# Side-chain swaps in a nanobody against FlaR

The target was the DNA topology modulation protein FlaR from Bacillales. Its site combined the N-terminal loop, short stretches of strand with their adjoining loops, and the helices and tail toward the C-terminus.

Target sequence: MGGTLNKIHIIGAVGSGKTTLARKLSNSLSLPLYELDNLVWERRKEGDIRRPPELRDAYLNEIIQLDRWIIEGAQHLWVNQSFQRADLMILLDVPYRQRVTQIMKRYVLQKAGMEKAHYTPSLQLLKKMFEWNNDYQNYERESILRMLEPYKNKLQIISSKKETKAFLDATVIPLK

Starting nanobody (VHH): EVQLVESGGGLVQAGGSLRLSCVASGITYPNLAMAWYRQPPGNERDWVATILVRVTRYADSVKGRFTVSRDNAKNTLYLQMNSLEPEDTATYYCWDVVREIWGQGTLVTVSS

A model of the two together, with the target as the first chain:
């Protein structure tokens, strides 16, 4: 008989659609969602403050001791304990141009008030998101794949919006 | 180039058992989301079973009689079919859910 998926870690560069996928999975599987950005940054009215690594890591450790969670984020260097405990890992590895388009679309929608933002939208932040996306494409992608190799038997790589939808349908509805 | 090849079909009497295999080739990482479908003669394809990592789901018509499993080391998906009935006669296809790739199919005929 089958089991259940209780612990999911989603990795993806900015603009990959990871947050959207995570929210949909959280709703469909009734799993609490933890965004890595909320561990890295303490959200304050006057502006977010980066947590010291020791506190960030302690917060992650508290979450992964729970029985049920979805963790999503672009960060991969300090979250190996989450990889080890996950039932399923997802890498959203969409093409560079698709990620760029999504970054621009989200910025415009957030500026118009049509989509919620974790960050105050600004040109400075938009520029930073492009820098992070370029770093992924040029430097980090291959390193991430190597890091995830030990977990390949529970790693699903998704490379398009079409594949994302197909995967979501498999988790919620057994029919095609 | 990813390909799926089913095998293990054949003729079996009602009440019998068969084990179907679906071997994936041309992959770098395992196919975590896989399904079995079947197409009875003259009919459309019907969903049979889905496996996502270790979570399995079955159509009501096969629940309790069919078991889907996977061997990641061999890149192989299995369908164990027990207590077969003539209504199970169909061409059985494996399906890579994420890549949306069908296998070639394997014919199962259940005689009364």
């Amino acid at each position: 008989m089958g089991g259940t998926l209780n612990k999911i870690h989603i990795i993806g560069a900015v603009g990959s659609g990871k947050t959207t996928l995570a929210r949909k999975l959280s709703n469909s599987l009734s799993l609490p969602l933890y965004e890595l950005d909320n561990l890295v940054w303490e959200r304050r009215k006057e502006g977010d403050i980066r947590r010291p690594p020791e506190l960030r890591d302690a917060y992650l450790n508290e979450i992964i001791q729970l029985d049920r969670w979805i963790i999503e984020g672009a960060q991969h260097l300090w979250v190996n304990q989450s990889f080890q405990r996950a039932d399923l890992m997802i890498l959203l590895d969409v093409p560079y141009r698709q990620r760029v388009t999504q970054i621009m679309k989200r910025y415009v929608l957030q500026k118009a008030g049509m989509e919620k933002a974790h960050y105050t939208p600004s040109l400075q932040l938009l520029k930073k998101m492009f820098e992070w996306n370029n770093d992924y494409q040029n430097y980090e992608r291959e390193s991430i794949l190597r890091m995830l190799e030990p977990y390949k038997n529970k790693l699903q790589i998704i490379s398009s919006k079409k594949e994302t939808k197909a995967f979501l349908d498999a988790t919620v509805i057994p029919l095609k | 180039e990813v390909q799926l090849v089913e095998s293990g079909g054949g003729l079996v009497q009602a009440g019998g058992s068969l084990r179907l295999s679906c071997v994936a080739s041309g992959i770098t990482y395992p196919n975590l989301a896989m399904a079995w479908y079947r197409q009875p003669p003259g009919n459309e394809r019907d969903w049979v079973a889905t496996i996502l990592v270790r979570v399995t789901r079955y159509a009501d018509s096969v629940k309790g009689r069919f078991t889907v499993s996977r061997d990641n080391a061999k890149n192989t998906l299995y369908l164990q079919m027990n207590s077969l009935e003539p209504e199970d006669t169909a061409t059985y296809y494996c399906w890579d859910v994420v890549r949306e790739i069908w296998g070639q199919g394997t014919l199962v005929t259940v005689s009364s």

All structures and binding outcomes were computed, and none was measured. Residues are numbered sequentially along each chain, not by an antibody scheme. Each variant was made from, and compared with, the best design so far, called the reference.

## Alanine 33 to phenylalanine

In the binder's CDR1, Ala33 only grazed target Gln156. With phenylalanine in its place, binding was predicted to strengthen, and this variant became the reference. The ring lay against target Phe167, Ala170 and Thr171, probably covering a largely nonpolar helix face that alanine could not reach.

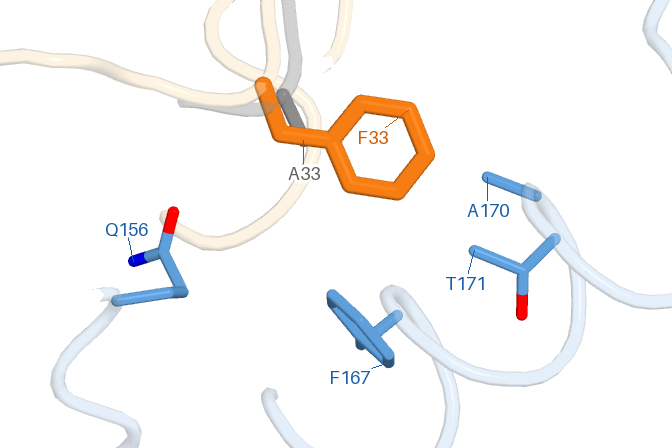
Alanine 33 to phenylalanine, with the old side chain gray, the new one orange, and target Gln156, Phe167, Ala170 and Thr171 blue. The close-ups each come from a single predicted structure, whose polar contacts are dashed; the text counts only contacts that most of the models share.

## Valine 97 to tryptophan

Val97 in CDR3 brushed target Ala166 and Ala170. Against the reference, the tryptophan variant lost heavily on predicted affinity. The indole met target Ala170, while binder Leu52 left target Leu5 and Leu88. The extra bulk may have displaced the binder enough to disturb packing elsewhere.

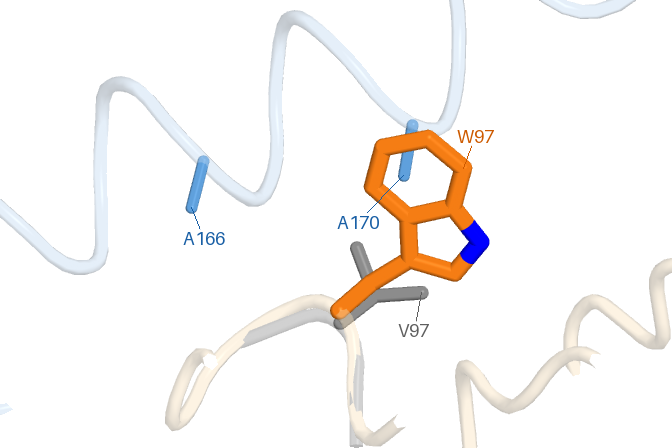
Valine 97 to tryptophan, beside target Ala166 and Ala170.

## Arginine 54 to tyrosine

Arg54 in CDR2 made only marginal contact with target Gly2. The tyrosine variant was modelled to bind about as tightly as the reference and was not kept. Tyr54 hydrogen-bonded to target Asp87 and the backbone of target Thr4. These bonds may only have repaid the cost of displacing water.

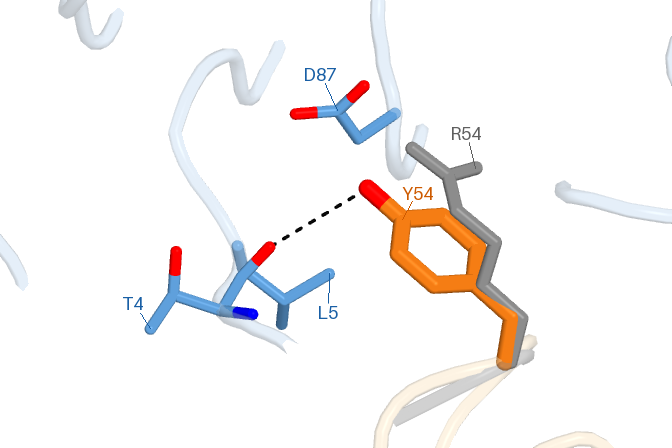
Arginine 54 to tyrosine, near target Thr4, Leu5 and Asp87.

## Tyrosine 29 to leucine

Tyr29 in CDR1 hydrogen-bonded to target Glu149 and rested against target Lys152, Leu155 and Ile157. With leucine, computed affinity decreased. Leu29 kept those packing partners but had no hydroxyl to offer the glutamate, suggesting that the hydrogen bond, or the ring carrying it, was useful.

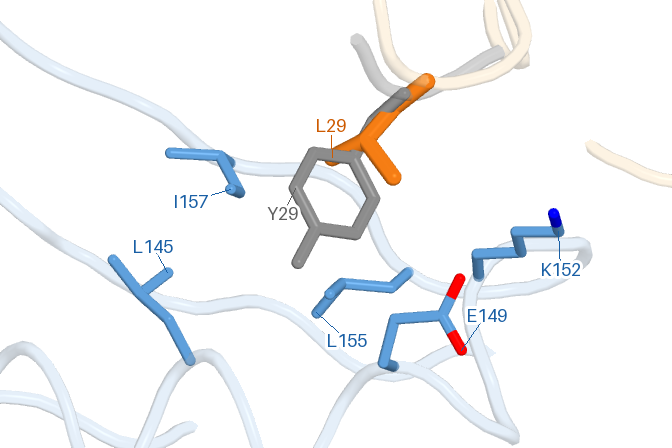
Tyrosine 29 to leucine, among target Glu149, Lys152, Leu155 and Ile157.

## Phenylalanine 33 to valine

Binder Phe33 covered target Phe167, Ala170 and Thr171. The valine variant was predicted to be a weaker binder than the reference. Val33 reached only target Phe167, so it appeared too short to span the helix patch, despite being hydrophobic.

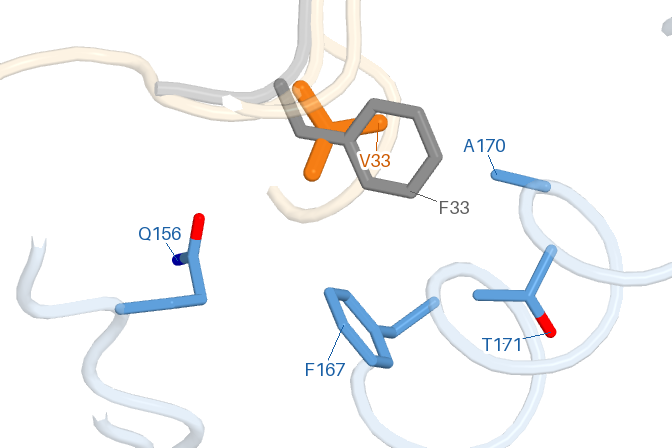
Phenylalanine 33 to valine, facing target Phe167, Ala170 and Thr171.

## Arginine 57 to histidine

Arg57 in CDR2 hydrogen-bonded to the backbone of target Gly2 and Gly3. For the histidine variant, the modelled interface bound far worse. His57 held no steady contact with the target. It probably lacked the reach that let arginine donate hydrogen bonds to backbone carbonyls in the N-terminal loop.

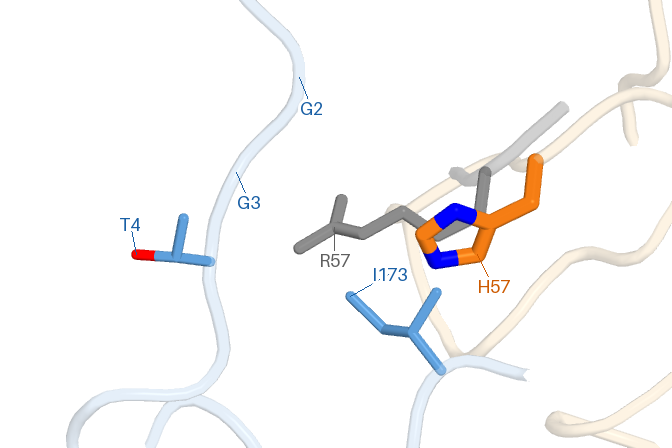
Arginine 57 to histidine, near target Gly2, Gly3 and Thr4.

## Leucine 32 to aspartate

Leu32 in CDR1 lay along target Asn153, Lys154, Leu155 and Gln156. With aspartate there, binding was expected to weaken. Asp32 and the backbone of binder Phe33 gained hydrogen bonds to target Gln156, but the leucine's packing disappeared. Although mostly polar, this stretch seemed to favor a nonpolar partner lying against its carbon atoms.

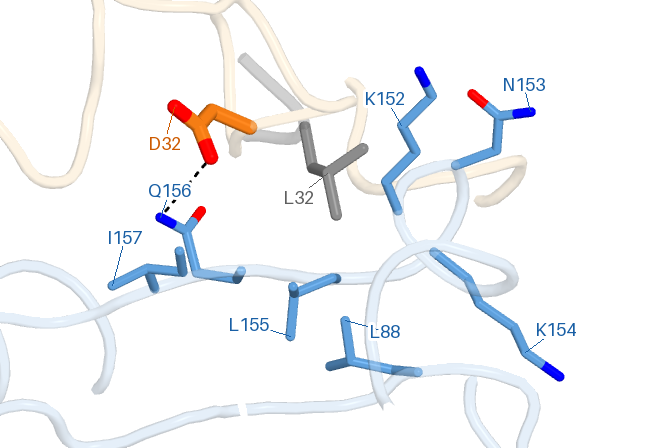
Leucine 32 to aspartate, alongside target Lys152 through Ile157.

## Threonine 56 to serine

Thr56 in CDR2 hydrogen-bonded to the backbone of target Met1 and shared a main-chain hydrogen bond with target Gly2. The serine variant tied with the reference on predicted affinity, and threonine stayed. Ser56 only skimmed both residues, suggesting that these bonds at the very tip of the chain contributed little.

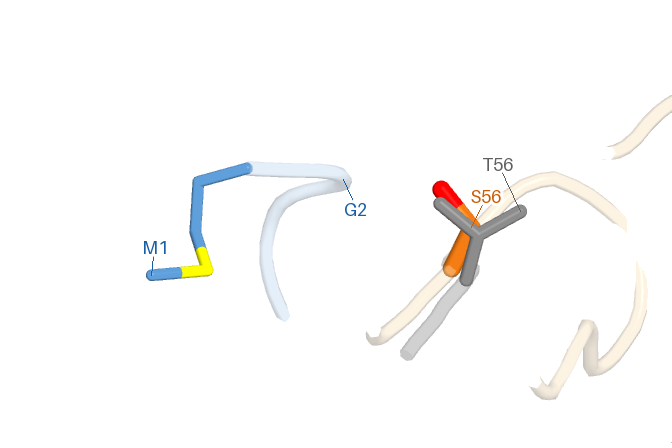
Threonine 56 to serine, beside target Met1 and Gly2.

## Leucine 32 to isoleucine

Binder Leu32 contacted the target from Asn153 through Gln156. The isoleucine variant was computed to bind more tightly and became the reference, carrying Phe33 with it. Ile32 touched the same residues, while binder Asn72 lost a hydrogen bond to target Asn153. The contacts did not explain the gain, though branching nearer the backbone may have improved the fit.

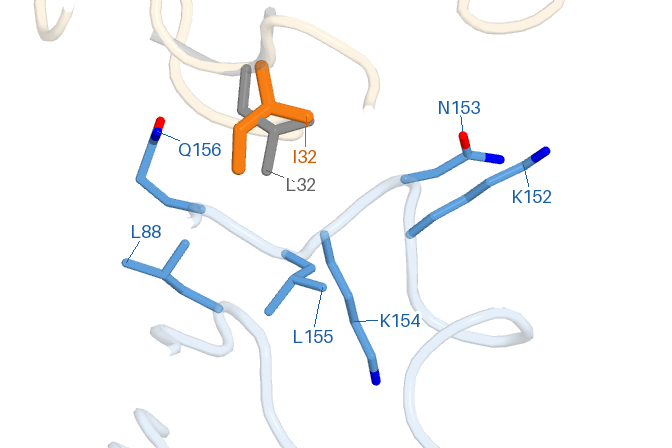
Leucine 32 to isoleucine, with target Leu88 and Lys152 through Gln156.

## Phenylalanine 33 to isoleucine

In the new reference, binder Phe33 still met target Phe167, Ala170 and Thr171. With isoleucine, predicted affinity fell sharply. Ile33 retained only target Ala170. As with valine, a branched aliphatic side chain seemed a poor substitute for a broad, flat ring.

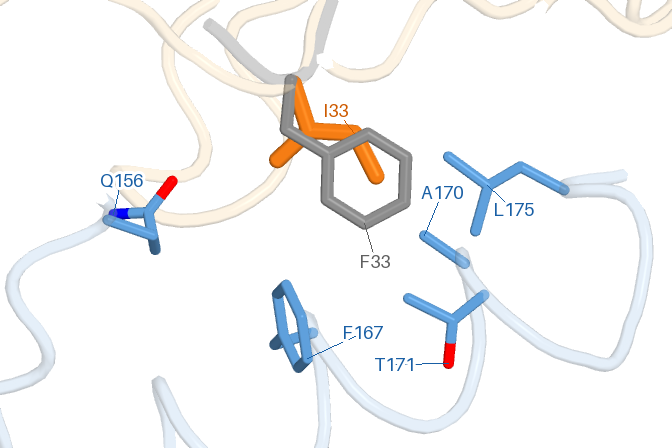
Phenylalanine 33 to isoleucine, opposite target Phe167, Ala170 and Thr171.

## Valine 55 to proline

Val55 in CDR2 nestled against target Gly3, Thr4 and Leu5. The proline variant was a weaker predicted binder than the reference. Pro55 kept only target Thr4, and binder Thr56 lost its main-chain bond to target Gly2. Proline's constrained backbone may have spoiled the match between the two loops.

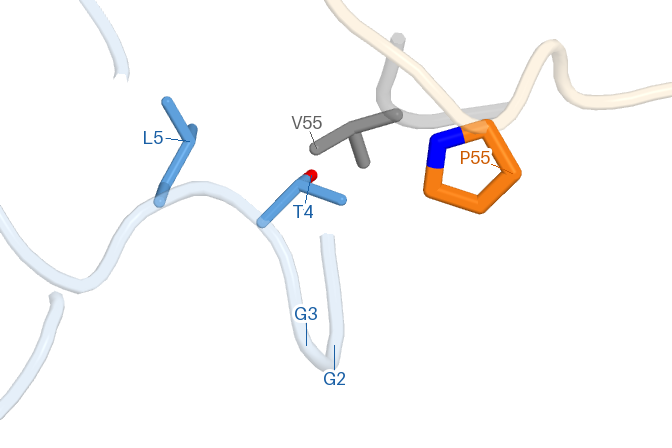
Valine 55 to proline, along target Gly2 through Leu5.

## Isoleucine 32 to phenylalanine

Binder Ile32 sat against target Asn153 through Gln156. For the phenylalanine variant, the interface was predicted to bind far worse. The ring touched target Lys152, Asn153 and Leu155 but gave up Lys154 and Gln156, and binder Pro30 lost contact with target Lys152. The space apparently suited an aliphatic side chain better than a bulky ring.

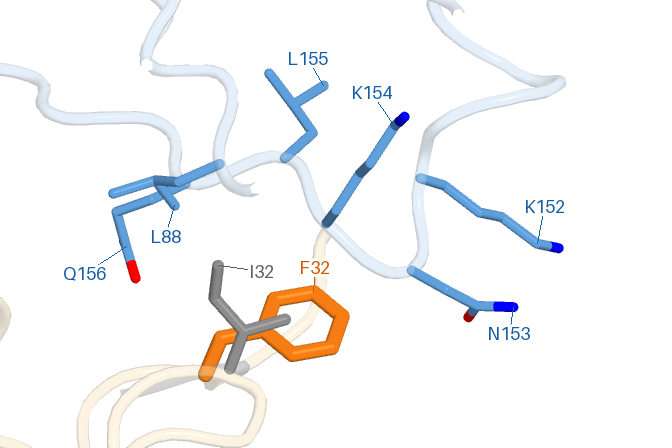
Isoleucine 32 to phenylalanine, beside target Lys152 through Gln156.

## Phenylalanine 33 to tyrosine

Binder Phe33 bridged target Phe167, Ala170 and Thr171. With tyrosine, binding was expected to stay about the same, and phenylalanine was retained. Tyr33 leaned on target Phe167 and Ala170 and hydrogen-bonded to the backbone of Ala170 and Thr171 and to the Thr171 side chain. The shared ring probably supplied most of the benefit, with the hydroxyl adding little overall.

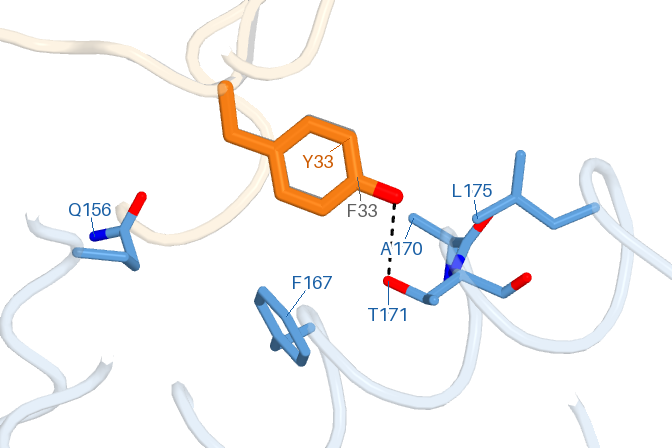
Phenylalanine 33 to tyrosine, with target Phe167, Ala170, Thr171 and Leu175.

## Valine 98 to asparagine

Val98 in CDR3 was tucked against target Gln156, Glu163 and Phe167. The asparagine variant lost to the reference by a wide margin on computed affinity. Asn98 hydrogen-bonded to target Glu163 and the backbone of target Ile157 but no longer met Phe167. The polar bonds apparently could not replace nonpolar contact with that ring.

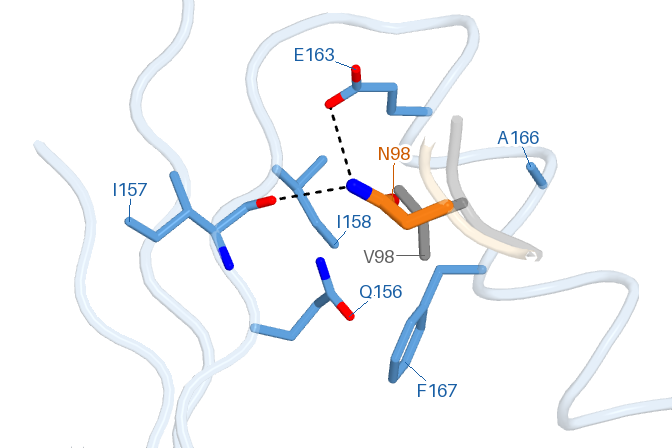
Valine 98 to asparagine, among target Gln156, Ile157, Glu163 and Phe167.

## Leucine 52 to asparagine

Leu52 in CDR2 touched target Leu88. The asparagine variant was modelled to bind far less tightly than the reference. Asn52 only grazed target Leu5, and a new salt bridge from binder Arg54 to target Asp87 did not make up the difference. A polar amide was probably ill suited to these target leucines.

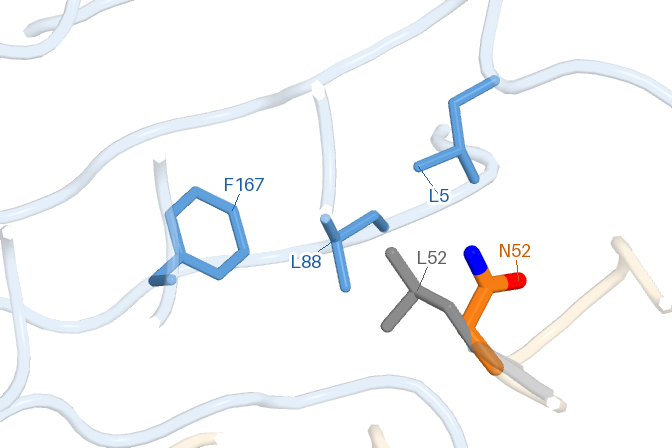
Leucine 52 to asparagine, near target Leu5, Leu88 and Phe167.

## Arginine 57 to tyrosine

In this reference, binder Arg57 lay against target Met1 and hydrogen-bonded to the backbone of target Gly3. With tyrosine, predicted affinity dropped steeply. Like histidine, Tyr57 found no lasting target contact, supporting the idea that arginine's flexible chain and guanidinium group suited this loop.

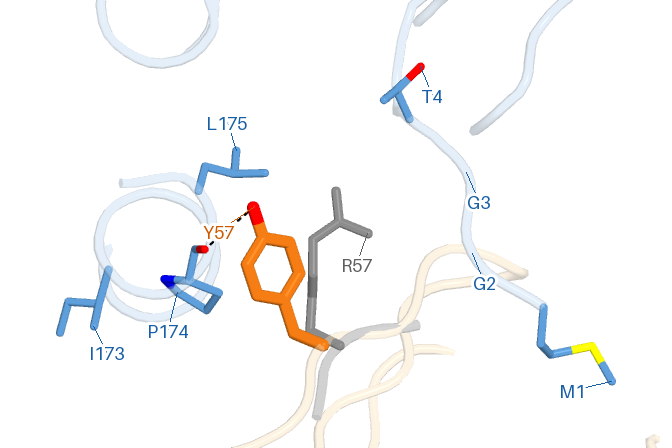
Arginine 57 to tyrosine, with target Met1 through Thr4 and Ile173 through Leu175.

## Arginine 54 to tyrosine, with isoleucine 32 present

Binder Arg54 still had only glancing contact with target Gly2. The tyrosine variant was essentially no different from the reference in predicted binding, so arginine stayed. Tyr54 hydrogen-bonded to the backbone of target Thr4 and rested on target Asp87. Once more, added contacts here seemed to bring no net benefit.

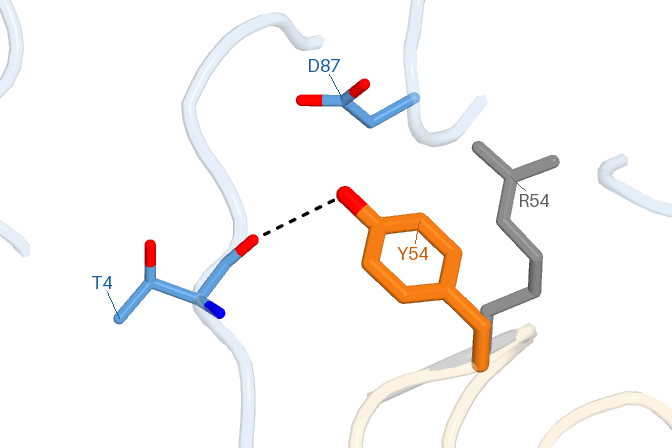
Arginine 54 to tyrosine, beside target Thr4 and Asp87.

## Phenylalanine 33 to aspartate

Binder Phe33 occupied the patch formed by target Phe167, Ala170 and Thr171. For the aspartate variant, computed binding was far worse. The complex could not be modelled reliably, so no new contacts could be assigned. Removing the ring and placing a charge against a nonpolar surface was a plausible cause.

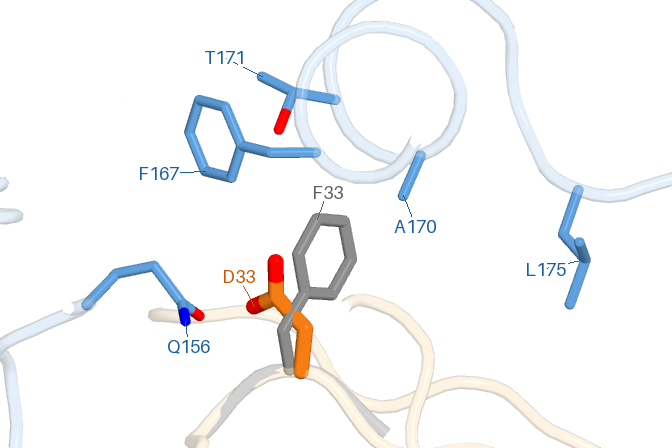
Phenylalanine 33 to aspartate, with target Phe167, Ala170 and Thr171.

## The resulting design

The best design carried two swaps, alanine 33 to phenylalanine and leucine 32 to isoleucine. It was predicted to bind far better than the starting nanobody, and its interface was modelled with confidence.

Final sequence: EVQLVESGGGLVQAGGSLRLSCVASGITYPNIFMAWYRQPPGNERDWVATILVRVTRYADSVKGRFTVSRDNAKNTLYLQMNSLEPEDTATYYCWDVVREIWGQGTLVTVSS

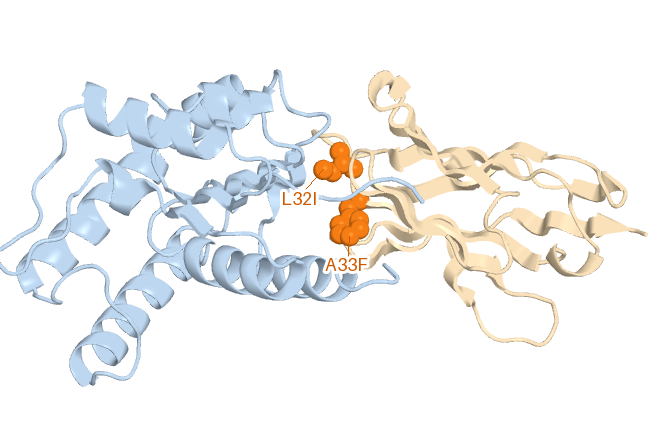
The whole final complex, with FlaR pale blue, the nanobody pale orange, and binder Ile32 and Phe33 as orange spheres.

## What FlaR wants from a binder

In CDR1, the predictions favored an aromatic ring at binder position 33, either phenylalanine or tyrosine, over target Phe167, Ala170 and Thr171. Position 32 did best with isoleucine along target Asn153 through Gln156, and tyrosine was preferred to leucine at 29, near target Glu149.

In CDR2 and CDR3, they favored keeping nonpolar side chains: binder Leu52 against target Leu88, binder Val55 along the target's N-terminal loop, and binder Val98 against target Phe167. Binder position 57 called for arginine, which reached that loop's backbone. Tyrosine at 54 and serine at 56 were tolerated without gain.

The binder swaps to avoid were non-aromatic residues at 33, aspartate or phenylalanine at 32, asparagine at 52 or 98, proline at 55, histidine or tyrosine at 57, and tryptophan at 97. Overall, the predictions favored well-fitted nonpolar packing over added hydrogen bonds.